# Side chains at the interface of a minibinder and UPF0342 protein EQG49_10970

The target was the UPF0342 protein EQG49_10970 from Periweissella.

Target sequence: MVNIYDTANQLERDLRETDEYKALEEAFGTMKADQESYLVFKEFQNAQIEIQQLMSQGQAPDETKMKEWQEIAAKIEKYPLVQALMAHEQAMDVMMRDINAIVTKPMADLYKN

Starting minibinder sequence: SPTRKDLAIEDFEKAERAVKKRPGKKRVKKVKKFKKFMKKLFKTKKGAALALTLAKALLKYLQ

All structures and binding effects here were computed, not measured, and may be mistaken.

## Along the binder's third helix

A first look at the binder substitution K46->A suggested that it helped predicted binding. The lysine had lain against target A73, I76, Q83 and M86, and alanine kept only A73 and I76. Elsewhere, binder F37 reached target W69, while binder K40 lost its salt bridge to target E63. A small side chain may have let the helix settle more comfortably against this surface. The variant became the reference.

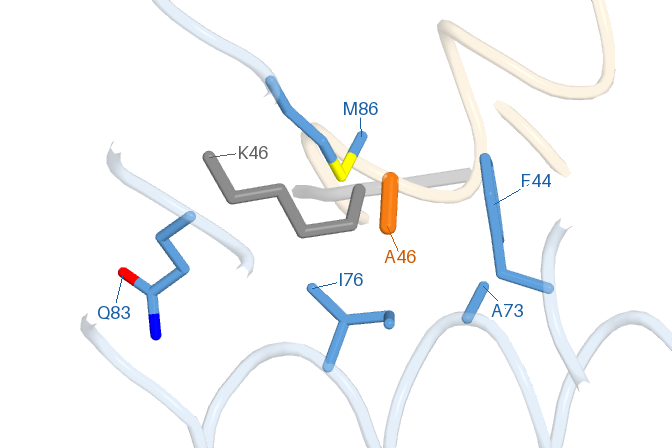
Binder K46->A beside target A73, I76, Q83 and M86, with the old side chain in gray, the new one in orange and target residues in blue. Only one of the repeated predictions is pictured each time, with dashes for its possible hydrogen bonds; only those that persist from model to model count as bonds in the text.

With Y61->F, modelled binding was essentially unaffected. The tyrosine had rested on target S56 and G58, and phenylalanine retained G58. The hydroxyl therefore seemed to contribute little at this end of the helix. The reference kept its tyrosine.

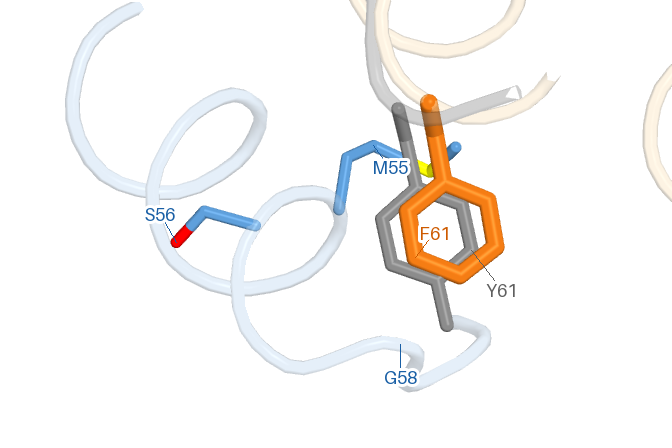
Binder Y61->F near target M55, S56 and G58.

In the predictions, E10->M with L50->A appeared to compromise binding severely. Binder E10, in the first helix, had only grazed target R97, and methionine found no stable partner. Binder L50 had nestled among target F44, Q48, I51 and W69, whereas alanine reached only F44 and W69, and neighboring binder residues also lost packing. An underfilled hydrophobic patch was the likelier cause, although the pair did not separate the effects. Neither substitution was kept.

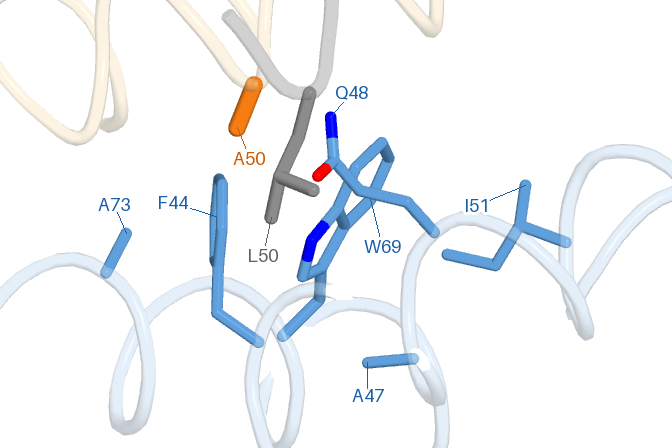
Binder L50->A among target F44, Q48, I51 and W69.

## The polar flank and the hydrophobic center

Taken together, L7->Q and D11->E seemed neutral for predicted binding. In the binder's first helix, L7 had leaned on target R97 and D11 had formed a salt bridge with it. Glutamine merely brushed target Q90 and R97, and glutamate held no lasting contact. Those interactions with the arginine looked dispensable in this setting, and the reference stood.

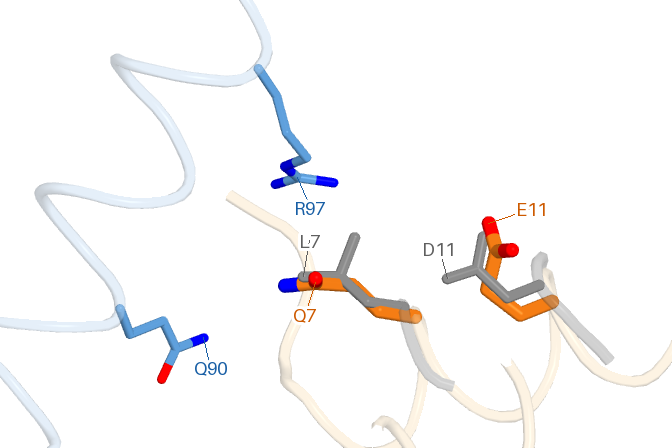
Binder L7->Q and D11->E opposite target Q90 and R97.

As for F37->D, computed binding improved. The phenylalanine, in the binder's second helix, had touched target P61, M66 and W69. Aspartate stayed against P61 and M66, and binder K40 gained a backbone hydrogen bond with target Q70. Trading a ring for a charge beside nonpolar residues is usually costly, so the contacts did not readily explain the gain, though less bulk may have eased the fit. This variant became the reference.

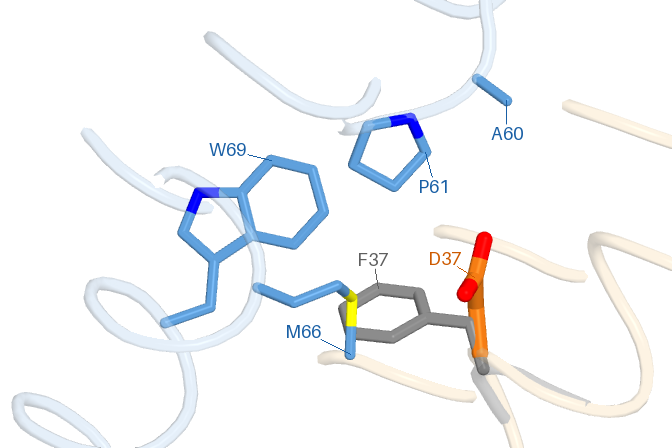
Binder F37->D beside target P61, M66 and W69.

By the calculation, L54->T appeared to weaken binding. Threonine met the same target residues as leucine, I51 and M55, but the backbone hydrogen bonds from binder K33 and K40 to the target were lost. A shorter, more polar side chain probably covered this greasy stretch less well from the third helix. Leucine was retained.

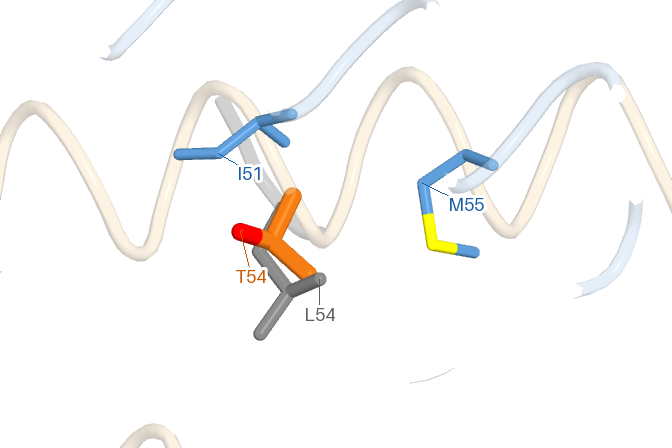
Binder L54->T against target I51 and M55.

The pairing of F34->R and A49->L seemed to hurt predicted binding badly. Binder F34 had covered target M55, A60 and P61, and binder A49 had sat against target F44. The variant could not be placed reliably on the target, leaving no new contacts to interpret. A charge on a nonpolar surface, crowding at target F44, or both could have been responsible. The pair was dropped.

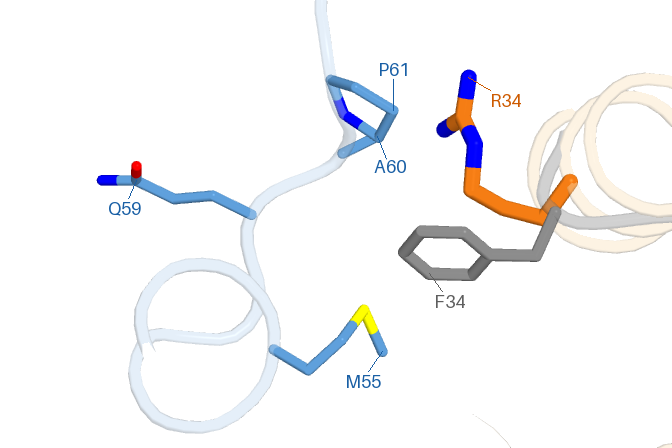
Binder F34->R, with the variant laid onto the reference pose, near target M55, Q59, A60 and P61.

In the case of T44->N with L50->E, modelled binding suffered greatly. Binder T44, in the loop before the third helix, had touched target E77, while binder L50 had engaged target F44, I51 and W69. No trustworthy arrangement of the complex emerged. The cost of burying a carboxylate among those hydrophobic side chains was the natural suspect, though the loop substitution could have contributed. The reference was unchanged.

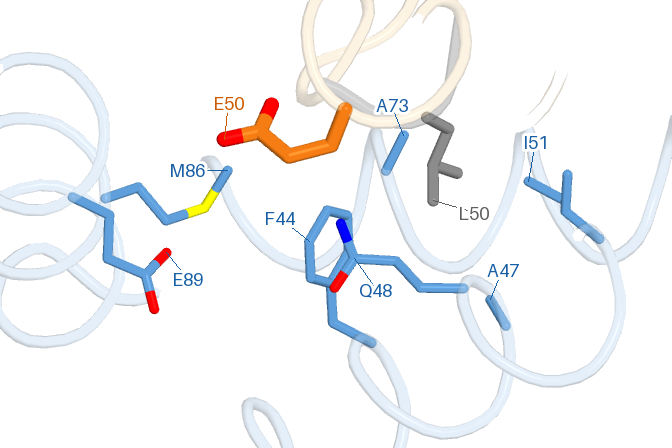
Binder L50->E, with the variant superimposed on the reference pose, near target F44, Q48 and I51.

According to the run, R4->L with D37->A appeared neutral for predicted binding. Binder R4 had formed salt bridges with target E89 and D93, hydrogen-bonded to the backbone of M86, and lain along M86 and Q90. Leucine kept only the Q90 contact. At binder position 37, alanine held target M66 but let go of P61. Either neither charge mattered much or the effects offset each other, and the pair was not carried forward.

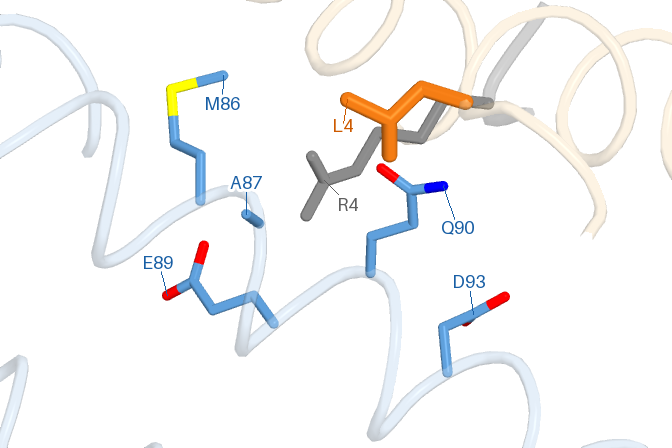
Binder R4->L facing target M86, E89, Q90 and D93.

On its own, L50->K seemed to do great harm to predicted binding. Where leucine had fitted against target F44, I51 and W69, the lysine variant gave no dependable bound structure. Read alongside the variants carrying alanine and glutamate, this suggested that the site needed both nonpolar character and enough bulk. Leucine stayed.

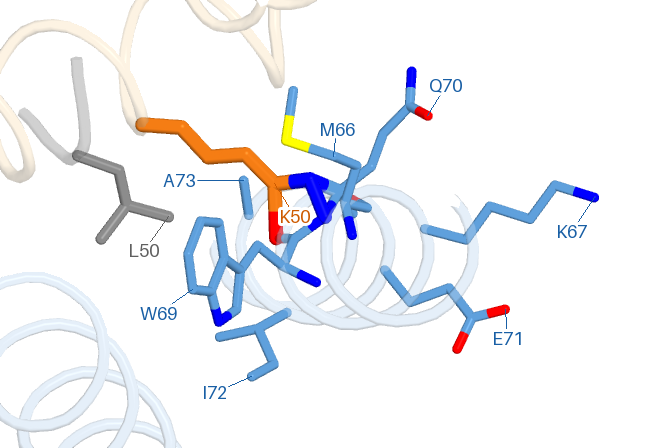
Binder L50->K shown with target M66, W69, Q70 and A73.

## The second helix and the charged edges

With K33->F, computed binding suffered. The lysine had donated a hydrogen bond to the backbone of target P61, in a loop. Phenylalanine lay against target A60 and P61 but could not supply that bond, and the added packing apparently did not compensate. The reference kept lysine.

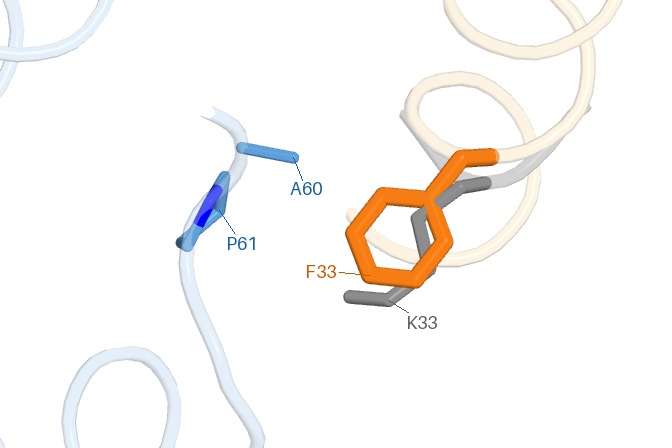
Binder K33->F next to target A60 and P61.

In the model, L41->N appeared to compromise binding heavily. Leucine had been seated against target M66 and W69, whereas asparagine only skimmed target Q70. The hydrogen bonds from binder K30 and K33 to the target loop also disappeared, suggesting that this leucine helped position the whole second helix. The variant was set aside.

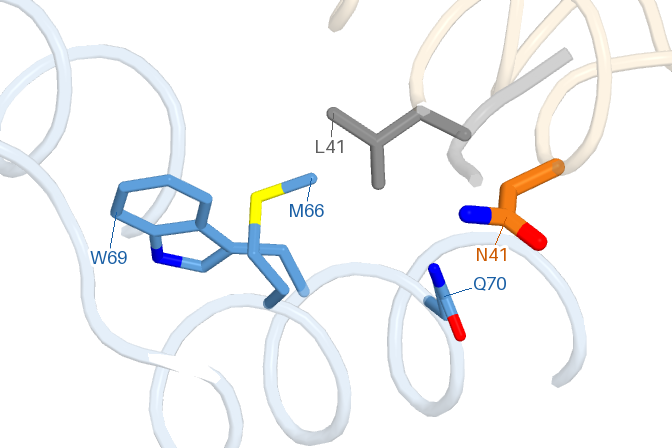
Binder L41->N near target M66, W69 and Q70.

A look at E10->K, in the first helix, showed little change in predicted binding. Glutamate had made only glancing contact with target R97, and lysine made none that persisted. Tolerance of a charge reversal here supported the view that L50->A had done the damage when paired with E10->M. The reference stood.

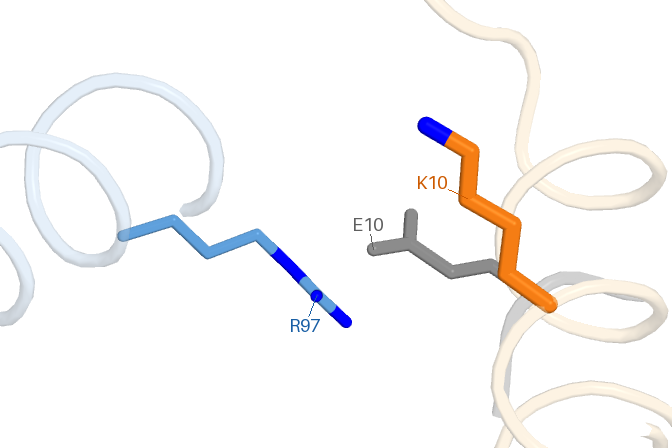
Binder E10->K near target R97.

As for L41->V, modelled binding fell sharply. Valine touched target Q70 in place of M66 and W69, and binder K40 also came away from target M66. Being hydrophobic was evidently not enough, perhaps because the shorter, beta-branched side chain lacked leucine's reach. It was not kept.

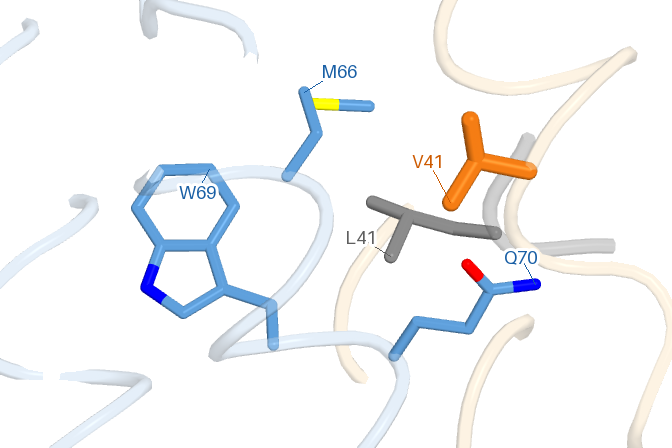
Binder L41->V beside target M66, W69 and Q70.

By the prediction, K30->R with L41->A appeared to weaken binding greatly. Arginine lost the lysine's hydrogen bond to the backbone of target G58 and scarcely met that residue. Alanine, like valine, exchanged target M66 and W69 for Q70. Given the single substitutions at binder position 41, losing leucine could have sufficed, so the arginine's effect remained unknown. Neither was adopted.

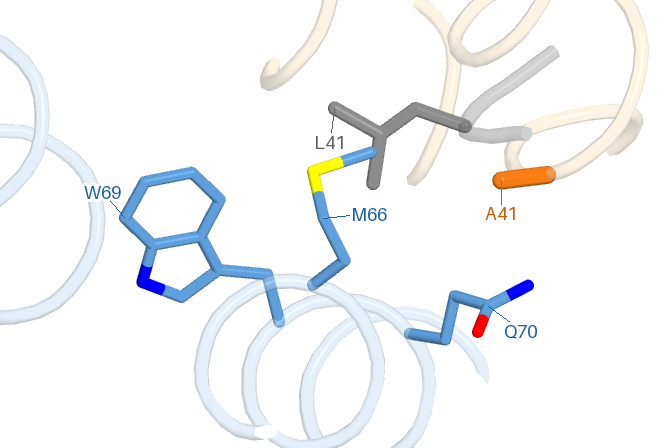
Binder L41->A with target M66, W69 and Q70.

## The first helix and the surface around target M55

The substitution R4->F seemed to help predicted binding. It gave up the salt bridges to target E89 and D93, but the ring spread over target M86, E89 and Q90, with a backbone hydrogen bond to Q90. Binder L7 also gained packing against target D93 and V94. A broad ring may have covered the methionine and the aliphatic parts of its polar neighbors better than arginine or the earlier leucine had. This variant became the reference.

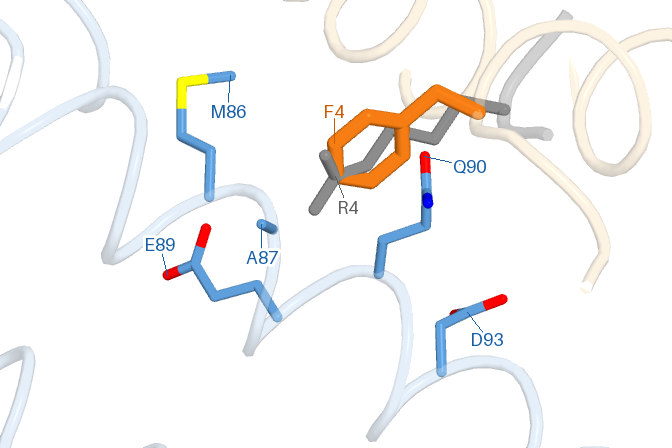
Binder R4->F over target M86, E89, Q90 and D93.

In the case of L58->R, computed binding suffered. The third-helix leucine had pressed against target M55, which arginine hardly reached. Binder F34 lost that methionine too, and binder K30 lost its hydrogen bond to target G58. A charge probably unsettled this nonpolar cluster, and leucine was retained.

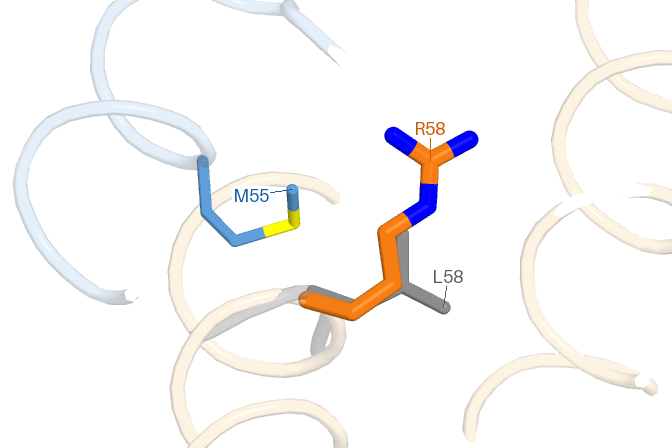
Binder L58->R beside target M55.

According to the model, L7->W with K40->Y appeared to compromise binding severely. Tryptophan kept the leucine's contacts with target D93, V94 and R97 and added Q90, but binder F4 lost its packing against target E89 and its hydrogen bond to Q90. Tyrosine stayed on target M66 without the backbone hydrogen bond to Q70. The larger rings may have displaced useful interactions, though neither could be blamed alone. Both were discarded.

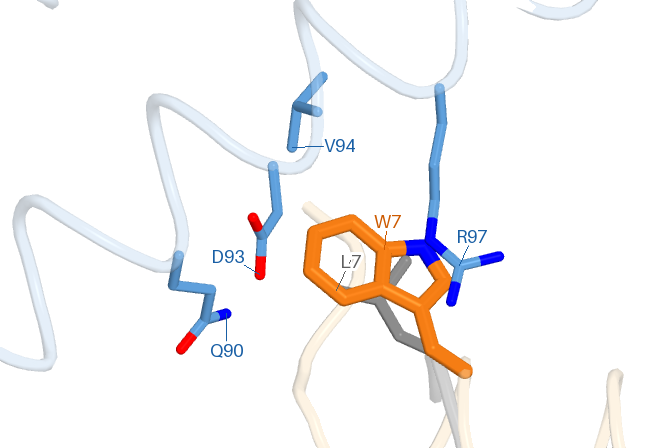
Binder L7->W among target Q90, D93, V94 and R97.

Together, K30->L and F34->T seemed to help predicted binding. Leucine replaced the lysine's hydrogen bond to target G58 with packing across target M55, G58 and A60. Threonine only brushed target M55, where phenylalanine had covered M55, Q59, A60 and P61. Leucine plausibly took over part of the ring's role from one helical turn away, but neither substitution was tested alone. Both were carried forward.

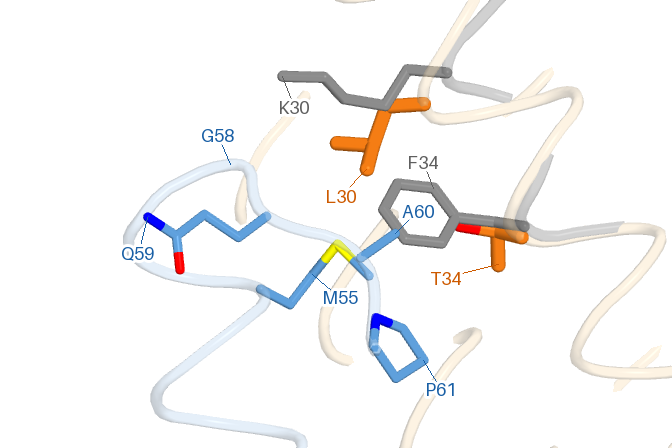
Binder K30->L and F34->T beside target M55, G58, Q59, A60 and P61.

## The interface as a whole

That variant was the best overall, combining R4->F, K30->L, F34->T, F37->D and K46->A. Its predicted binding ranked far above that of the starting design, and its interface was modelled with confidence.

Final minibinder sequence: SPTFKDLAIEDFEKAERAVKKRPGKKRVKLVKKTKKDMKKLFKTKAGAALALTLAKALLKYLQ

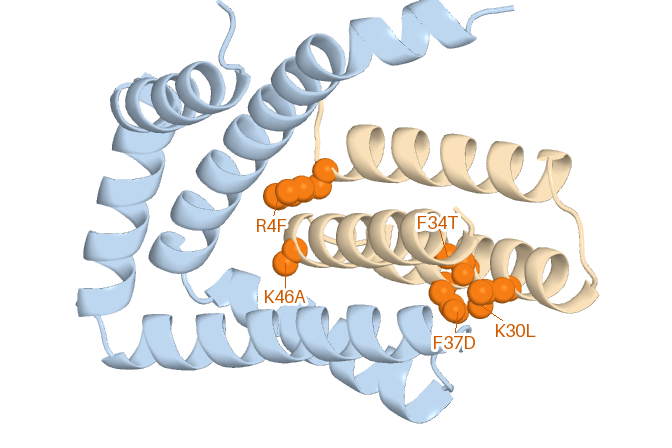
The whole final complex, with the target in pale blue, the binder in pale orange and side chains that differ from the start as orange spheres.

Above all, the predictions favored leucine at binder positions 50 and 41, the first against target F44, I51 and W69 and the second against target M66. Every variant that replaced either fared far worse. Binder L54 and L58 extended this hydrophobic center over target M55, where threonine and arginine, respectively, were less suitable.

Around that center, the predictions favored an aromatic ring at binder position 4 against target M86 and Q90, a small residue at 46 against target A73 and I76, and a lysine at 33 able to hydrogen-bond to the target loop. Aspartate was preferred to phenylalanine at binder position 37, with no clear need for its charge, and binder L30 with T34 was supported only as a pair.

Salt bridges from the binder's first helix looked negotiable. The predictions favored keeping charges and shortened side chains out of the hydrophobic center, and avoiding the bulky binder combinations of R34 with L49 and W7 with Y40.